# Shaping a minibinder against an SRPBCC family protein

The starting design is a 72-residue, three-helix minibinder against an SRPBCC family protein from Microbacteriaceae.

Target: MPRVIVVRATRVVPAPPPIVWSLIADQRLDALWREGVLAMSQDTESTVRPGTRTVEEFTMLGQRMLNEAVIGEVDEGVRFTWRTTFGTDADGERRLDAVPDGRTLVSITTTSRPGTAIERALSPLIGPALRRSLERSLERFEYLVETRTEFRSSSDGTASAR

Starting design: NKMTKEQRKQAKAAIKLVKEGMKKVKEEGDEEAYKVAKKVLDILKDALKNNDETGFRQGMGELQQVPLFILQ

Predicted starting complex, target first:
């Protein structure tokens, strides 16, 4: 049976889904919160749409690498999926659910299916490392949400520029 | 061409990762993955032993063919 690696992380963030969507579905912002991402582009000027192509530059073991993907399904304000266009056979989903008090539960799931010998050799270590990295990334995403929403600031002296 | 201190640190981290992966794929009976991991491990170990930047880049190049952070 081929190895399948499923990684999931969630976090409640202090903003309603439309605000969170504007940040998490604009993948040009990923470099601000995803651990290891140096730069990211998408070929749309706003939040992702079906067929949006993305290119990310990231680091692993101190080495610069590139990934490419395409956006599949988009349920505006709720979820979107992606899949790789080269490299490890992988796909994923970012999903938002409203929770009480104007907050959002953010869920990120990645499924990968290593196929080449070198991918399989490294895959047993990848799941736990990816999960921890994703959890740290969601902590940084919460900070981004707090700094990008004006009504989350308590006073003029603590407001971040937007 | 000698390795930098940072490159030696990265090589040691890569060796640890590859060794752990080799153990798992050997337990799973994946002989092809084991052989590939062994090749990468040997390249990196030789690079460290000889302080050889070219060998380091060769070994890391094998790892860079795998997009290990598909985290979108």

Binder helices 1 and 2 rest on the target's helical stretch from Ala117 to Leu125, with salt bridges to target Arg3 and Arg120. Helix 3 passes target Leu61 and Gln63 and reaches target Trp82 with its tip. All structures and binding changes here come from computation, not experiment.

Each mutant is compared with the baseline, the best design so far. Substitutions always refer to the binder.

## The interface edges and the tip of helix 3

Q: Is the E32F, Q72D mutant worse at binding than the baseline?

A: Yes, it is predicted to be worse. Binder Glu32 gives up its salt bridge to target Arg120, and a shorter, charged residue replaces binder Gln72, which hydrogen-bonds to target Gln27 and Thr54. Either could matter, but the mutant cannot be placed reliably.

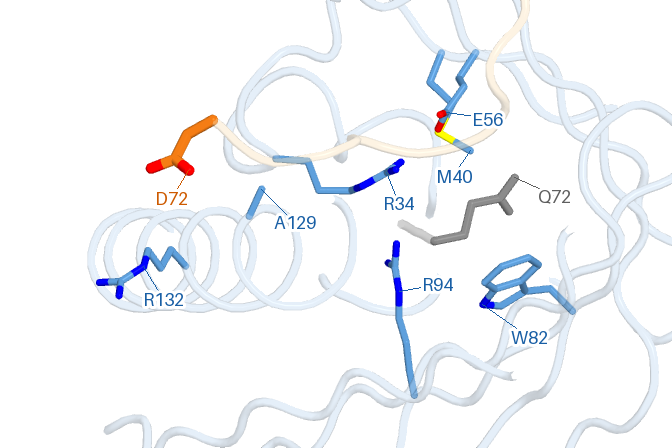
Q72D overlaid on the baseline pose, with the old side chain gray, the new one orange, and target residues including Met40, Trp82 and Arg94 blue. Dashes in these pictures mark polar contacts in a single prediction; the description keeps to bonds found in a majority of the models.

Q: I'm curious: do E20L and P67V leave the target bound more firmly?

A: No, less firmly, by prediction. In the baseline, binder Glu20 lies against target Leu125, and binder Pro67 against target Gly87 and Thr88. The mutant's position is too uncertain to explain the decline.

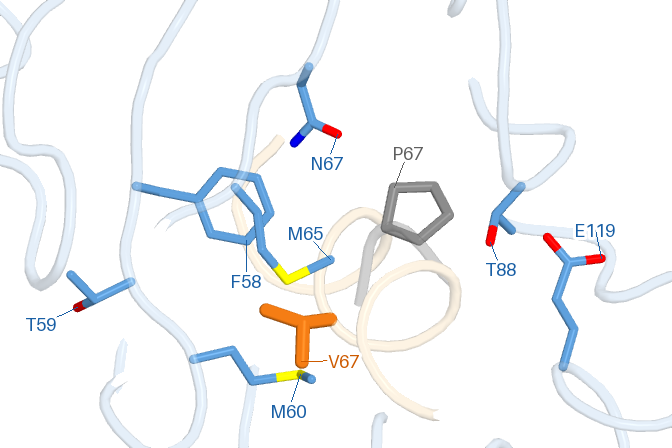
P67V overlaid on the baseline pose, near target Phe58, Met60 and Thr88.

Q: Should I expect G21A with Q72N to boost binding?

A: No, expect little change. Binder Ala21 packs against target Leu122 and Leu125, where glycine only grazes the surface. Binder Asn72 loses glutamine's hydrogen bonds to target Gln27 and Thr54 but adds a backbone bond with target Arg94. Gains and losses may cancel, and the baseline stays.

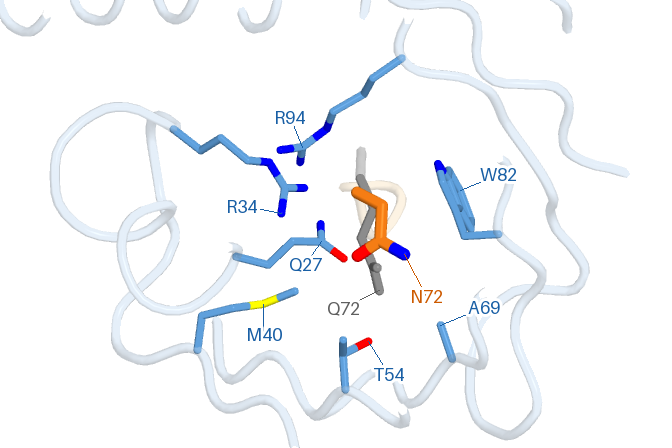
Q72N among target Gln27, Thr54, Trp82 and Arg94.

Q: Hypothetically, would E32R with L71F make binding worse or better?

A: Worse, as modelled, with no dependable pose. Binder Arg32 puts a positive charge where glutamate pairs with target Arg120, so repulsion is plausible. The extra bulk at binder position 71, where leucine meets target Leu130, could also contribute.

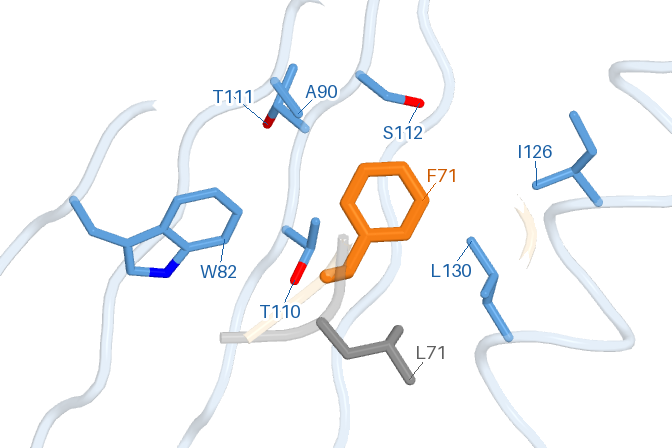
L71F near target Trp82, Ile126 and Leu130.

Q: Before I order L63S with I70L, does the pair hurt binding?

A: Yes, predicted binding suffers. Serine is a small, polar replacement for binder Leu63, which touches target Leu122. I70L reshapes a side chain lying against target Trp82 and Ala90. Lost hydrophobic packing is a reasonable guess, though the new contacts are uncertain.

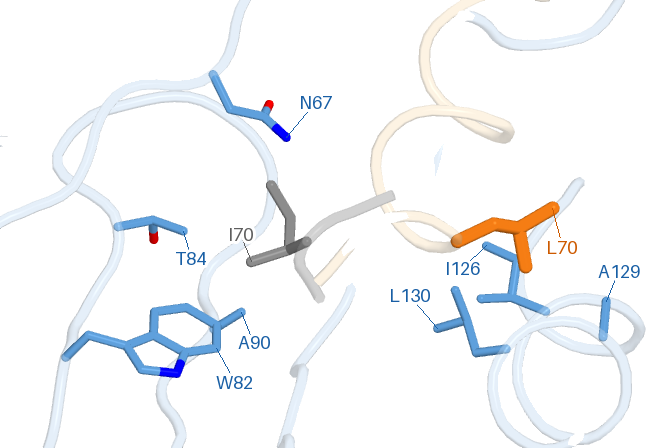
I70L overlaid on the baseline pose, near target Asn67, Trp82 and Ala90.

## The target surfaces around Leu61 and Ala117

Q: Is Q10Y with Q64Y favourable or unfavourable for binding?

A: Favourable, by prediction, and this becomes the baseline. Binder Tyr10 trades a hydrogen bond to target Gln63 for contact with target Leu61. Where binder Gln64 meets only target Gln63, tyrosine also covers target Met60, Leu61 and Met65 and hydrogen-bonds to that leucine's backbone. Aromatic rings seem to suit this largely nonpolar patch, though neither substitution can take sole credit.

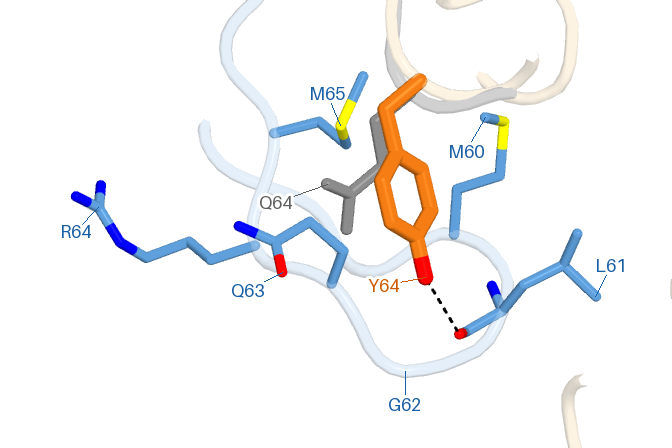
Q64Y beside target Met60, Leu61, Gln63 and Met65.

Q: Is the V36A mutant worse at binding than the baseline?

A: No, it is computed to be better and is carried forward. Binder Ala36 touches target Ala117 and Ile118, just as valine does. A smaller side chain may let the helices settle together, but the contacts alone do not explain the gain.

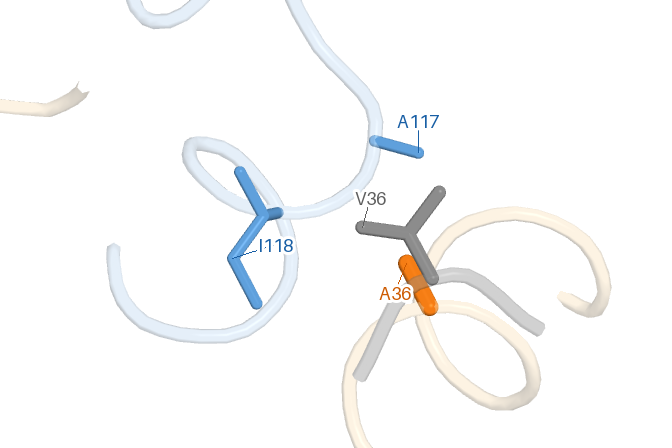
V36A facing target Ala117 and Ile118.

Q: I'd appreciate your insight: does P67L leave the target bound more firmly?

A: Yes, more firmly in the model, giving a new baseline. Binder Pro67 sits by target Phe58, Gly87 and Thr88, whereas leucine meets target Met60, Leu61, Gln63 and Met65. The pose shifts, and binder Tyr64 moves its hydrogen bond to the backbone of target Leu66. Leucine may help through its nonpolar reach, or by lifting proline's constraint on the helix.

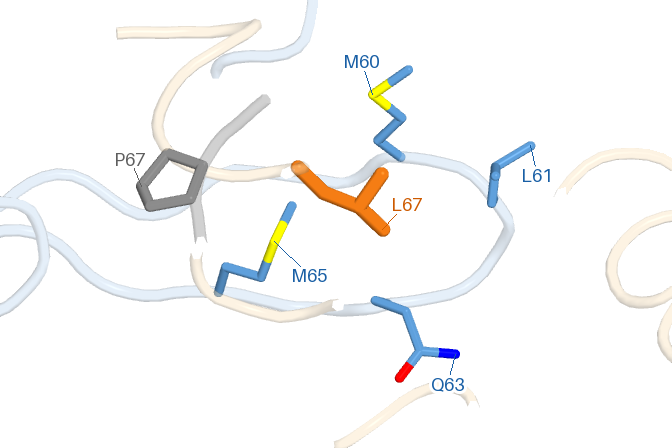
P67L with the old binder overlaid on the new pose, beside target Met60, Leu61, Gln63 and Met65.

## The helix 3 tip and the face of helix 2

Q: Should I expect Q72H to boost binding?

A: No, expect a decline. Binder Gln72 now hydrogen-bonds to target Thr88 and Ser112 and has a backbone bond with target Arg34. Histidine rests against target Trp82, Thr88 and Ala90 without those bonds, which probably accounts for the loss.

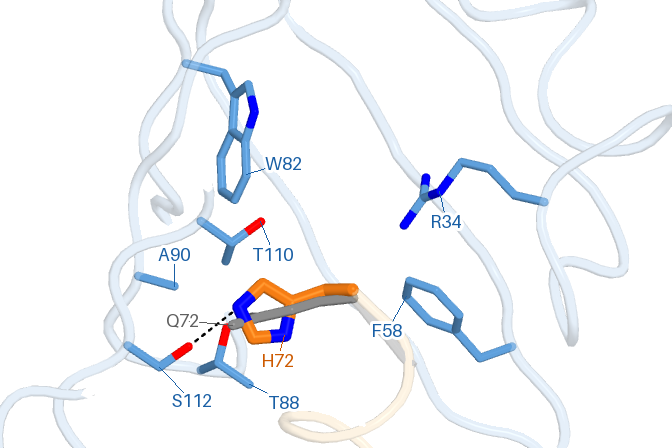
Q72H among target Arg34, Trp82, Thr88 and Ser112.

Q: Would I70L alone make binding worse or better?

A: Neither, by prediction, so the baseline stands. Binder Leu70 keeps isoleucine's contacts with target Met60 and Ile126 but loses target Ala129. The site appears to tolerate this change in nonpolar shape.

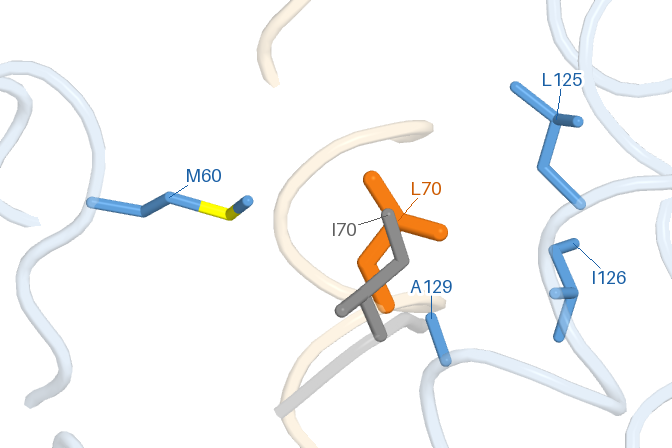
I70L near target Met60, Ile126 and Ala129.

Q: Before V40M goes on the order sheet, does it hurt binding?

A: Yes, computed binding suffers. Both side chains touch target Ile118, but with methionine, binder Leu63 loses its own contact there and binder Tyr64 changes hydrogen-bond partners. The longer chain may disturb the surrounding fit.

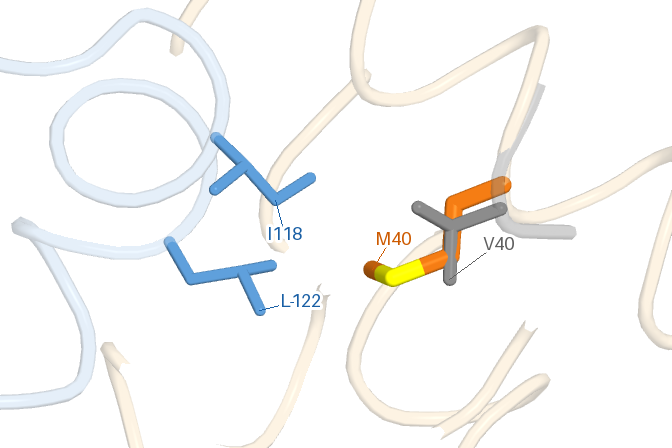
V40M beside target Ile118 and Leu122.

Q: Is I70V with L71F favourable or unfavourable?

A: Unfavourable, as predicted. The shorter binder Val70 keeps target Ala129 but no longer reaches target Met60 or Ile126. Binder Phe71 retains leucine's contacts and adds target Glu35. Either the lost packing or the larger ring could be responsible.

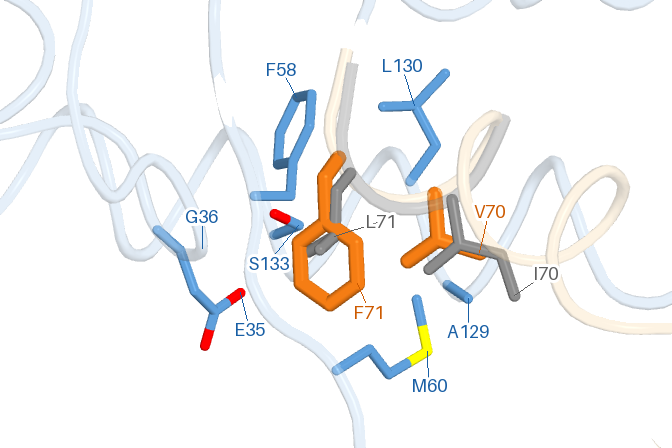
I70V and L71F near target Glu35, Phe58, Met60 and Ala129.

Q: Does the V40E mutant bind worse than the baseline?

A: Yes, far worse by prediction. Binder Val40 packs against target Ile118, which glutamate hardly reaches. Losing that contact while placing a charge in nonpolar surroundings is probably costly.

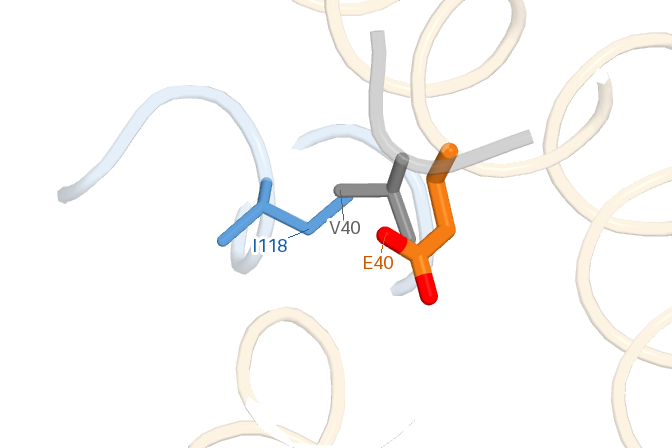
V40E beside target Ile118.

Q: I wonder, do L63A and L71S leave the target bound more firmly?

A: No, much less firmly in the model, and no trustworthy pose emerges. In the baseline, binder Leu63 meets target Ile118, and binder Leu71 meets target Gly36, Phe58 and Met60. Shrinking both likely removes two hydrophobic supports at once.

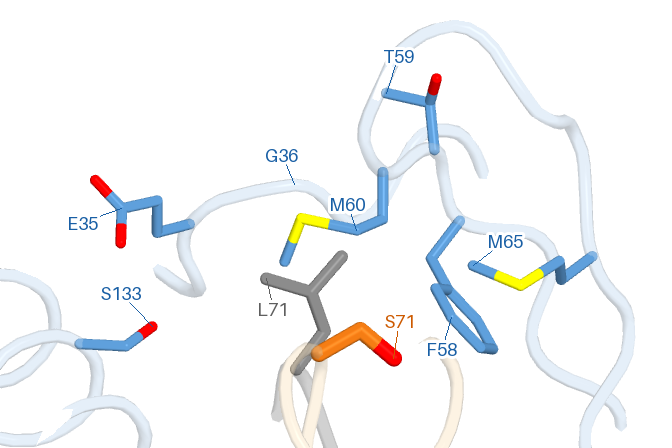
L71S near target Gly36, Phe58 and Met60.

Q: Should I expect a boost from F69M with I70M?

A: Yes, a boost is predicted, and both join the baseline. Binder Met69 keeps target Thr88, Pro114 and Ile126 while giving up target Ser112, Arg113 and Glu119. Binder Met70 adds target Leu125 to isoleucine's partners. Flexible nonpolar chains may fit this surface more comfortably, although the two effects cannot be separated.

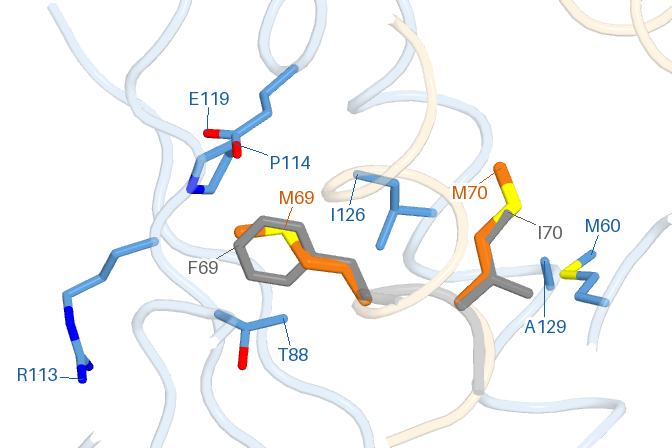
F69M and I70M among target Met60, Thr88, Pro114 and Ile126.

Q: Hypothetically, would A33Y make binding worse or better?

A: Far worse, as computed. Binder Ala33 lies against target Arg120 and Ala121, probably leaving no room for a ring. The mutant's placement is too doubtful to confirm a clash.

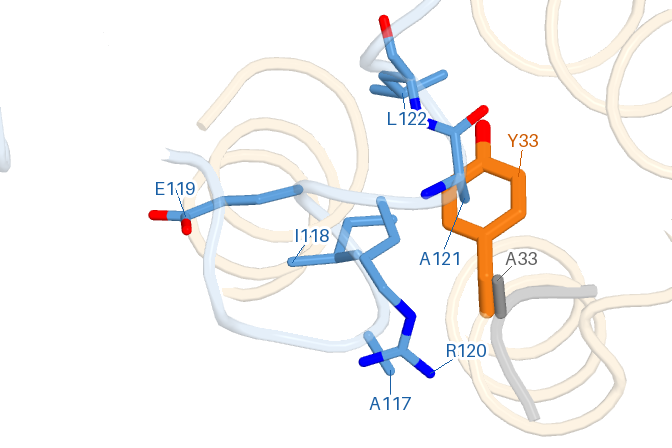
A33Y overlaid on the baseline pose, against target Ala117, Arg120 and Ala121.

Q: Before I order A36I with L71H, does the pair hurt binding?

A: Yes, binding is expected to suffer. Binder Ile36 adds target Ile118 and Ala121 to alanine's contact with target Ala117, but binder Glu28 and Asp30 lose their salt bridges to target Arg3 and Arg120. Binder His71 loses leucine's backbone hydrogen bond with target Arg34. Crowding at one site and polarity at the other may both contribute.

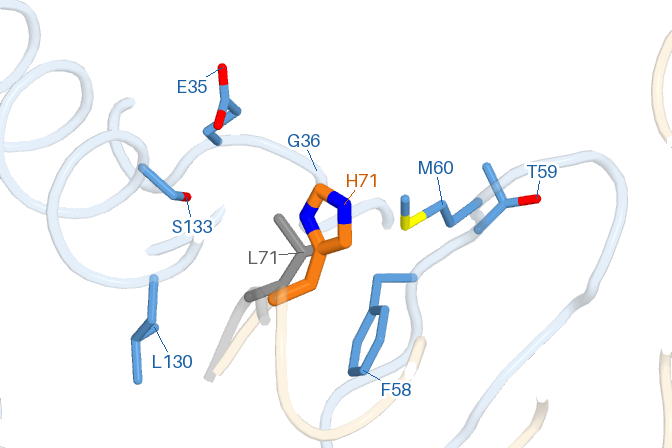
L71H near target Gly36, Phe58 and Met60.

## What the target wants

The best design carries Q10Y, V36A, Q64Y, P67L, F69M and I70M. It is predicted to bind far better than the start, with a confidently modelled interface.

Final design: NKMTKEQRKYAKAAIKLVKEGMKKVKEEGDEEAYKAAKKVLDILKDALKNNDETGFRQGMGELYQVLLMMLQ

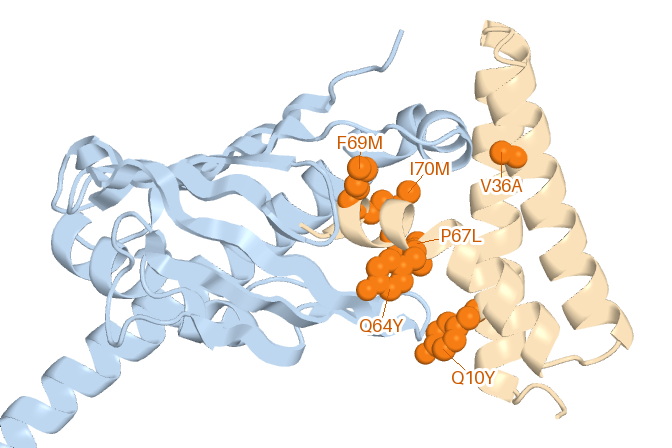
The final complex, with the target pale blue, the binder pale orange and the substituted side chains as orange spheres.

Against the target's Met60 to Met65 patch, the predictions favour broad nonpolar coverage from binder Leu67 and from binder Tyr10 and Tyr64, tested together. Against target Ala117 to Ala121, they favour compact side chains: binder Ala33, Ala36 and Val40. Avoid extra bulk at these three positions, and especially tyrosine at 33 or glutamate at 40.

At the binder's tip, they favour the Met69 and Met70 pair, nonpolar Leu71 and hydrogen-bonding Gln72 over histidine. They also support keeping binder Leu63 hydrophobic and binder Glu32 acidic opposite target Arg120, although the evidence for binder positions 32, 63 and 71 comes only from paired substitutions.